# Reshaping a minibinder against a cyanobacterial response regulator

The target was a response regulator receiver protein from Cyanothece sp.

Target sequence: MKALIVDQCLLLGTLLSRDLQDLGIGAIAVDTIARAKTEILRSKPDVLITDLFFKDGDFLEFASYRELFPIILLTIHHDSIGSDELKKGVDTCLHKSVNPIPLLVVAEKLVERRRAATLCRPILSGKI

Starting minibinder: SKDRRELLKVLEKIMDLFDKGDNKEEKEEIRKELKRQVRKYEKRIKRKRDDGSEEDLMFYLIYKRLSRLMKNGDENARSIVREIYDLLKAQEDQ

Folding the sequences together gives this model.
């Protein structure tokens, strides 16, 4: 499994990527939407872990990538950020202080659900 | 910023400790300072009702990671501390 971390604070993104690498996961961190899009084209991740805002836009710039991989939003604030409107662009939202192990557990579950759903879709439509 | 310079000084103390090879009293003093800093920023984060303080979260997460590194004796701790220092300096120089 490979993770792409997009965090406007590159220091924090880099530290998280090292935590995930220490847990046996391929991980890379970038700090802008433009760099994230370039990295996705270069090497598709299994999961995207994004910040809320960037100097070049916000996390909704990644919404169309949900067809390719699950997206996790990490944010520091307010109990109400879990509104359905914000979640339409992502698969789940966690507090940015989350420890790496719980984060990895969530990421693995999302990736497994996506892979299971992909395999079942051809089976369910086997009449074609 | 004042908090950023304080963190840089803590990182320098840790790097100096690693270069000296060991001093258990100095290491324990640094671990106590790291715990105090973690508590300081934890309180700041809990007081705020909006997300206007991403810098406070950054300091919290860095100090928390440094506290873990100093407690566990990670063999990669020197390189990790140096990387944090270099990244923090690069942000300042922009």
């Amino acid at each position: 499994m490979k993770a792409l971390i997009v965090d406007q604070c590159l220091l924090l993104g880099t530290l998280l990527s090292r935590d995930l690498q220490d847990l046996g996961i391929g991980a890379i961190a970038v700090d802008t939407i433009a760099r994230a899009k370039t990295e996705i084209l270069r090497s598709k991740p299994d999961v995207l872990i994004t910040d809320l805002f960037f100097k070049d836009g916000d996390f909704l710039e990644f919404a169309s990538y949900r067809e390719l991989f699950p997206i996790i939003l990490l944010t520091i604030h307010h109990d109400s950020i879990g509104s359905d409107e914000l979640k339409k662009g992502v698969d789940t939202c966690l507090h940015k202080s989350v420890n790496p192990i719980p984060l990895l557990v969530v990421a693995e579950k999302l990736v497994e659900r996506r892979r299971a759903a992909t395999l079942c879709r051809p089976i369910l439509s086997g009449k074609i | 910023s004042k908090d950023r310079r304080e963190l840089l000084k803590v990182l320098e103390k840790i790097m100096d400790l690693f270069d000296k090879g060991d001093n258990k009293e100095e290491k324990e003093e640094i671990r106590k300072e790291l715990k105090r800093q973690v508590r300081k920023y934890e309180k700041r984060i809990k007081r705020k009702r909006d997300d206007g303080s991403e810098e406070d979260l950054m300091f919290y997460l860095i100090y928390k990671r440094l506290s873990r590194l100093m407690k566990n004796g990670d063999e990669n701790a020197r390189s990790i501390v140096r990387e944090i220092y270099d990244l923090l300096k690069a942000q300042e120089d922009q």

Every structure and binding outcome described here was computed, not measured.

The 94-residue binder lay with its third and fourth helices against the target. Its M58, L61, I62, I84, L87 and L88 covered a hydrophobic patch around the target's L11, L12 and L15. At the rim, binder R65 and E83 formed salt bridges with target D19 and R18, respectively.

Each mutant was built from, and compared with, the parent sequence, meaning the best design up to that point. All replacements were in the binder.

## 1. Positions 53, 65 and 84

The mutant with S to E at position 53, R to H at position 65 and I to F at position 84 showed greatly reduced predicted binding. In the parent, S53 grazed target I76, R65 paired with D19, and I84 rested on L11 and L15. The mutant could not be placed reliably, so the cause stayed unclear.

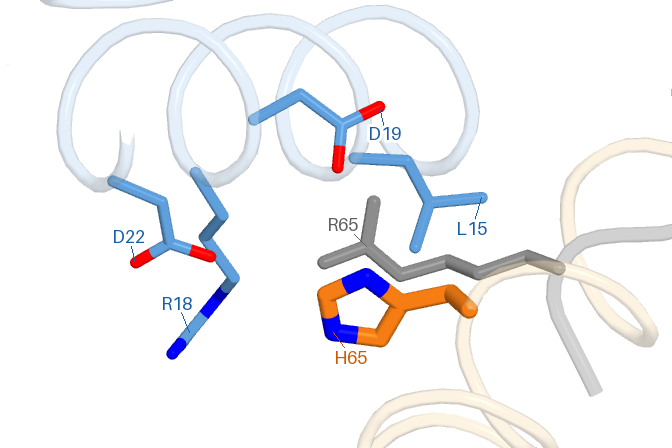
R to H at position 65 near target L15, R18, D19 and D22, with the old side chain gray, the new one orange and target residues blue. Only one of the repeated predictions is pictured each time, with dashes for its possible hydrogen bonds; a bond that most other predictions lack is treated as absent in the text.

## 2. Positions 58 and 91

M to F at position 58 with Q to R at position 91 left the modelled hold looser. M58 had nestled against target C9 and L12, while Q91 skimmed C9 and L11. A rigid ring may fit poorly where flexible methionine sat, but no dependable arrangement emerged to check this.

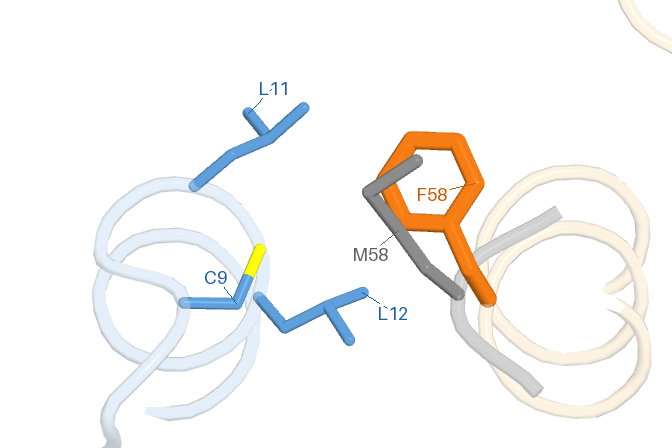
M to F at position 58, with target C9, L11 and L12.

## 3. Positions 54, 57 and 88

With E to S at position 54, L to I at position 57 and L to Y at position 88, predicted binding was far weaker. The original residues had hydrogen-bonded to target Q8, leaned on I76 and K96, and touched L11, respectively. The mutant's position was uncertain, and no single replacement could be blamed.

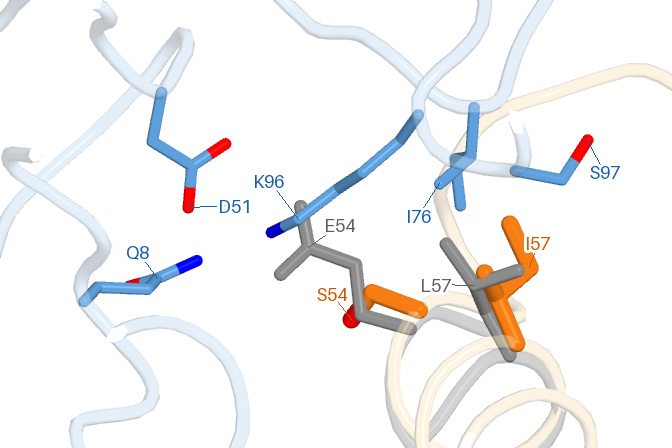
L to I at position 57 and E to S at position 54, laid onto the parent's pose near target Q8, I76 and K96.

## 4. Position 91

The mutant with Q to E at position 91 showed essentially unchanged predicted binding. Both side chains only brushed target C9 and L11, with glutamate also grazing L10. This position seemed peripheral enough to tolerate a negative charge.

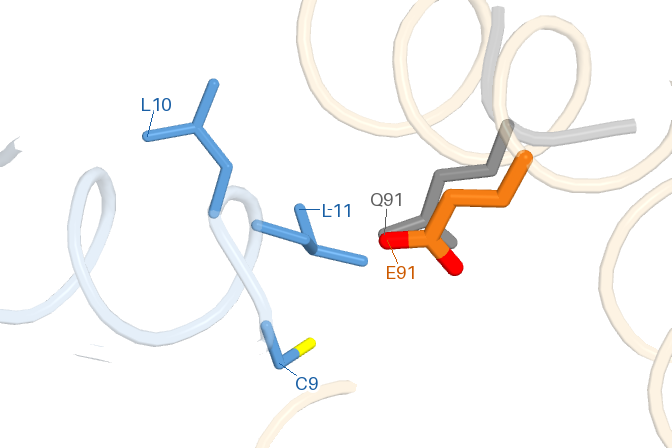
Q to E at position 91, with target C9, L10 and L11.

## 5. Positions 51 and 64

D to F at position 51 with K to E at position 64 left the computed hold about as it was. Phenylalanine lay against target H77, as aspartate had. E64 lost lysine's hydrogen bond to target N99, while binder S79 gained one to R18, perhaps compensating.

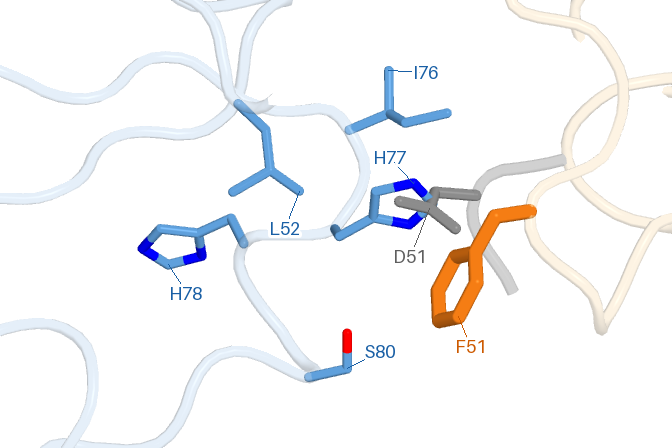
D to F at position 51, with target I76, H77 and H78.

## 6. Positions 11 and 80

With L to I at position 11 and I to L at position 80, predicted binding was stronger, and this mutant became the parent. Binder position 11 made no lasting target contact either way. L80, unlike isoleucine, reached target R18, whose long aliphatic stem can accommodate a leucine.

A binder loop also engaged: R49 formed a salt bridge with target D79, and D50 met H77 and the D79 backbone. Binder R65 lost its packing against L15. Neither replacement was tested alone.

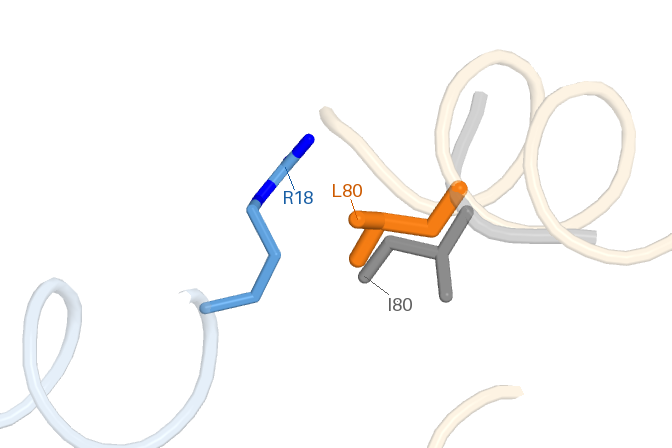
I to L at position 80, with target R18.

## 7. Positions 65 and 91

The mutant with R to H at position 65 and Q to E at position 91 showed about the same predicted binding. Histidine traded arginine's salt bridge to target D19 for a hydrogen bond and added packing against L15, apparently an even exchange. Position 91 stayed at the fringe.

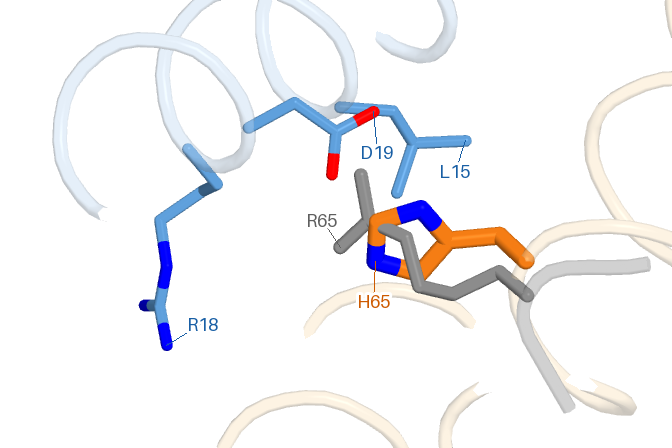
R to H at position 65, with target L15, R18 and D19.

## 8. Positions 22 and 54

D to R at position 22 with E to Q at position 54 loosened the predicted hold. Binder position 22 stayed clear of the target. E54 had touched target I76 and paired with K96, despite sitting near the acidic D7 and D51. Neutral glutamine made only glancing contacts, and binder D50 lost contacts with H77 and D79. Removing the repulsion apparently did not make up for these losses.

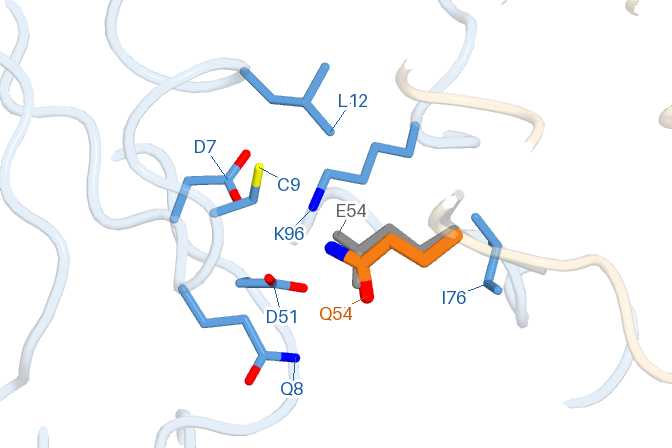
E to Q at position 54, with target D7, D51, I76 and K96.

## 9. Positions 50 and 83

With D to N at position 50 and E to A at position 83, expected binding was much weaker. D50 had hydrogen-bonded to target D79 and S80, and E83 had paired with R18. Alanine cannot form that salt bridge, but the mutant lacked a trustworthy docked structure, and either replacement could have mattered.

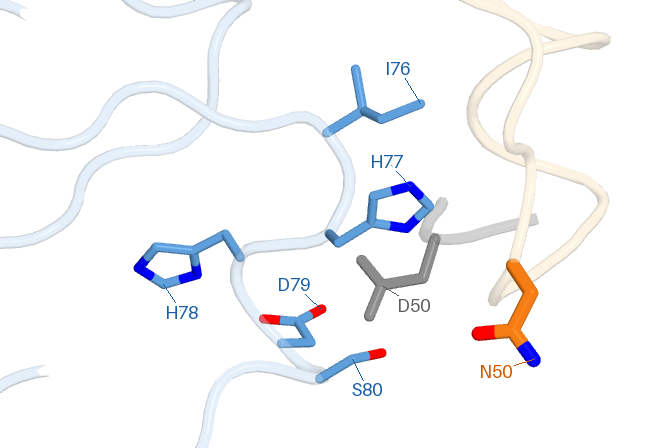
D to N at position 50, with target H77, D79 and S80.

## 10. Positions 49 and 65

The mutant with R to L at position 49 and R to H at position 65 showed reduced predicted binding. Leucine gave up the salt bridge to target D79, and neighbouring D50 lost its backbone hydrogen bonds to D79 and S80. H65 made the same contacts as in mutant 7, so losing R49 was the likelier cause.

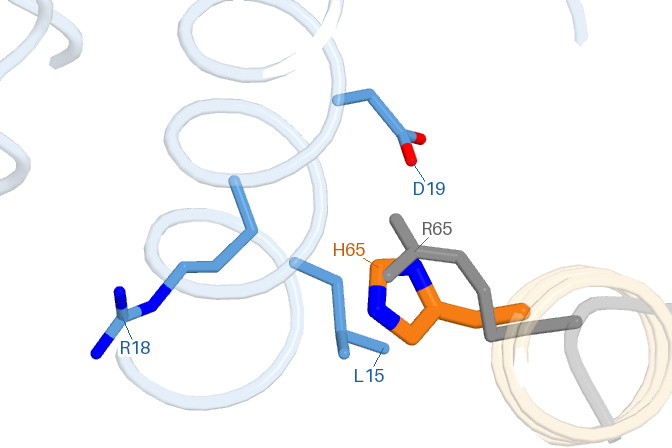
R to H at position 65, with target L15, R18 and D19.

## 11. Positions 88 and 91

L to Y at position 88 with Q to G at position 91 left the modelled hold far looser, with no reliable placement on the target. L88 had pressed against target L11, which Q91 only skimmed. Tyrosine, also present in mutant 3, may be too bulky here, though glycine could also have destabilized the helix.

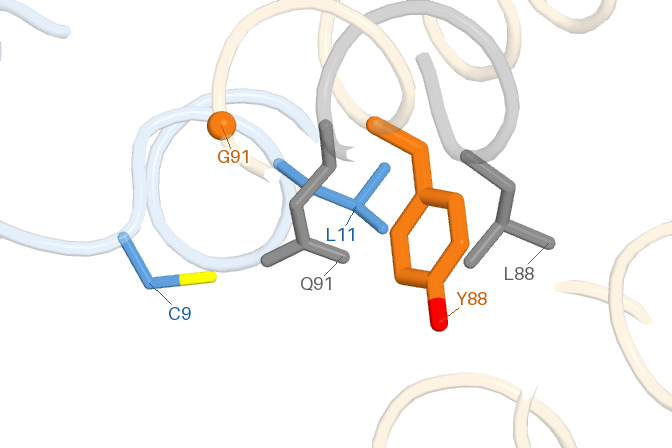
L to Y at position 88 and Q to G at position 91, with target C9 and L11.

## 12. Positions 39 and 64

With R to D at position 39 and K to R at position 64, predicted binding was stronger, and both were carried forward. Position 39 had no steady contact before or after. R64 kept the hydrogen bond to target N99, lay against that residue and also bonded to the S97 backbone. Arginine's broader hydrogen-bonding head plausibly helped, though its effect was not isolated.

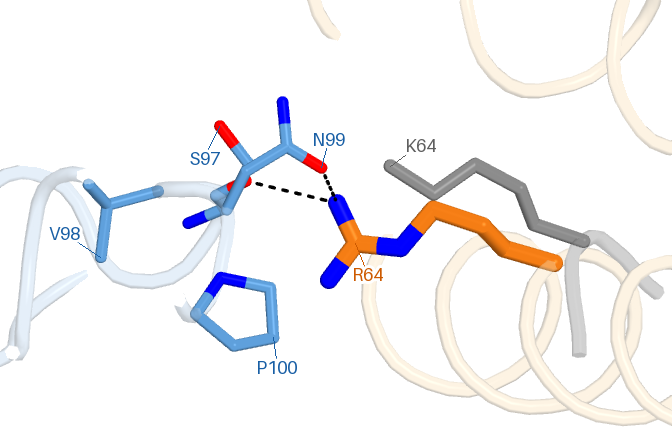
K to R at position 64, with target S97, N99 and P100.

## 13. Positions 54 and 90

The mutant with E to Q at position 54 and A to V at position 90 showed reduced computed binding. In this parent E54 merely grazed target I76, and glutamine grazed I76 and K96. Position 90 made no persistent contact in either form, so the contacts did not explain the decline.

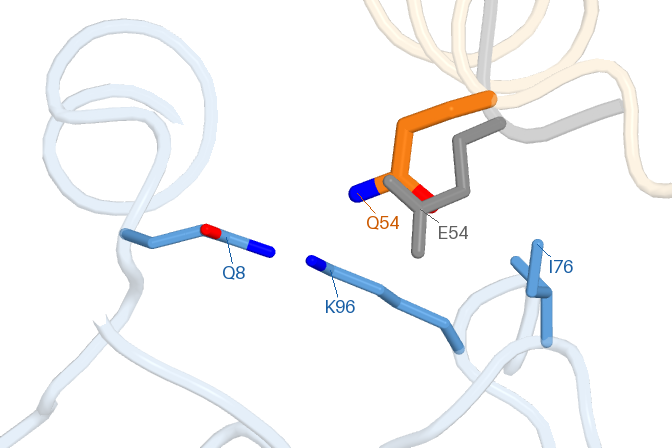
E to Q at position 54, with target Q8, I76 and K96.

## 14. Positions 58, 61 and 62

M to I at position 58, L to N at position 61 and I to V at position 62 tightened the predicted hold, giving a new parent. I58 added target C9 to methionine's contact with L12, while N61 stayed on L12 and V62 on L11.

Elsewhere, binder E54 reached L12 and D50 hydrogen-bonded to H95, while L57 left I76 and R64 lost its bonds to S97 and N99. The more compact trio may have let the helix settle differently against the leucines.

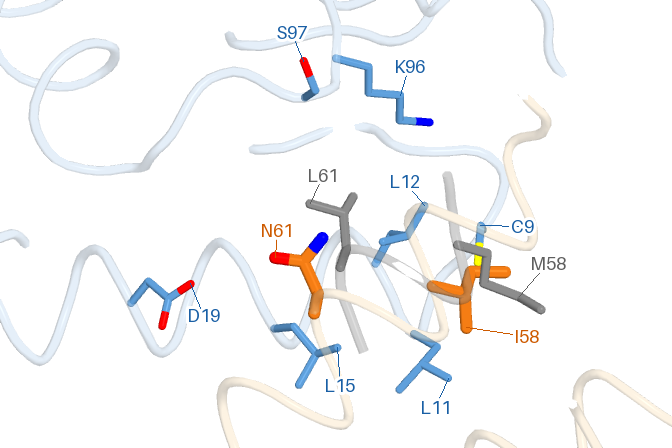
M to I at position 58 and L to N at position 61, with target C9, L11 and L12.

## 15. Position 65

With R to H at position 65 alone, predicted binding was stronger, and the replacement was kept. Arginine had touched target L15 and R18 and formed salt bridges with D19 and D22. Histidine stayed against L15 and hydrogen-bonded to its backbone and to D19. That backbone bond, absent in mutants 7 and 10, suggested that the benefit depended on the reshaped helix.

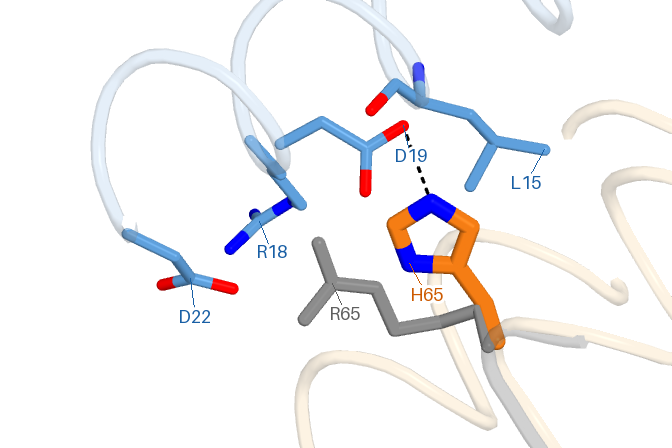
R to H at position 65, with target L15, R18, D19 and D22.

## 16. Position 9

The mutant with K to E at position 9 showed little change in predicted binding. Neither residue on the binder's first helix engaged the target, which probably explains why reversing the charge mattered so little.

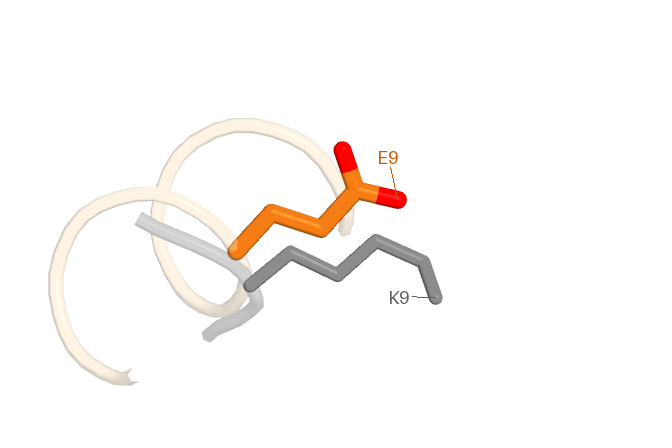
K to E at position 9, with no target residue close enough to draw.

## 17. Positions 54 and 65

E to Y at position 54 with H to V at position 65 left the modelled hold looser. Tyrosine touched target L12 and I76 but turned the K96 salt bridge into a hydrogen bond. Valine kept contact with L15 but, lacking polar side-chain atoms, lost both of histidine's hydrogen bonds. Binder R64 gained contact with P100, apparently too little to offset these losses.

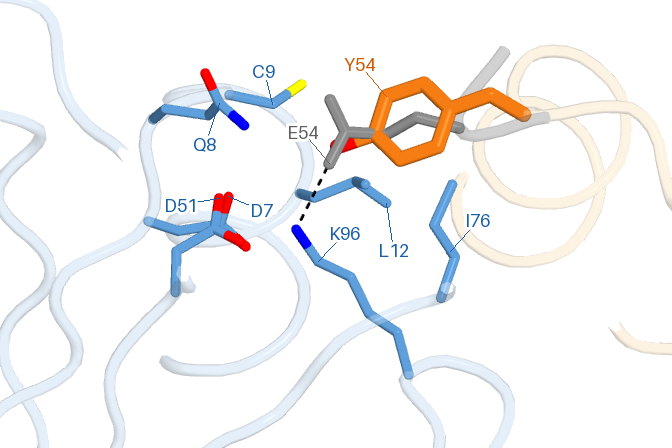
E to Y at position 54, with target L12, I76 and K96.

## What this target wants from a binder

The best design was mutant 15, combining the replacements from mutants 6, 12, 14 and 15. It had a confidently modelled interface and far better predicted binding than the start.

Final sequence: SKDRRELLKVIEKIMDLFDKGDNKEEKEEIRKELKRQVDKYEKRIKRKRDDGSEEDLIFYNVYRHLSRLMKNGDENARSLVREIYDLLKAQEDQ

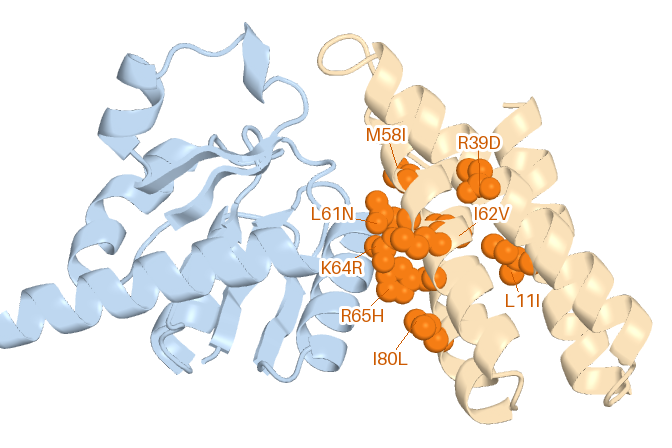
The final complex, with the target pale blue, the binder pale orange and side chains that differ from the start as orange spheres.

The predictions favored modest, mostly aliphatic side chains over the target's leucine patch. Binder L57, I58 and the polar N61 covered L12, while V62, I84, L87 and L88 covered L11. Every mutant with an aromatic ring at position 58, 84 or 88 fared worse, though each carried other replacements too.

At the rim, the predictions favored complementary polar groups. Binder H65 hydrogen-bonded to target D19 and the L15 backbone, R64 and R68 paired with D19, and R68 also reached D22. L80 lay along target R18. On another edge, binder R49 and D50 held the target's H77 and D79, and E54 paired with K96. Replacing R49, D50 or E54 looked best avoided, since predicted binding fell each time, although none was changed alone.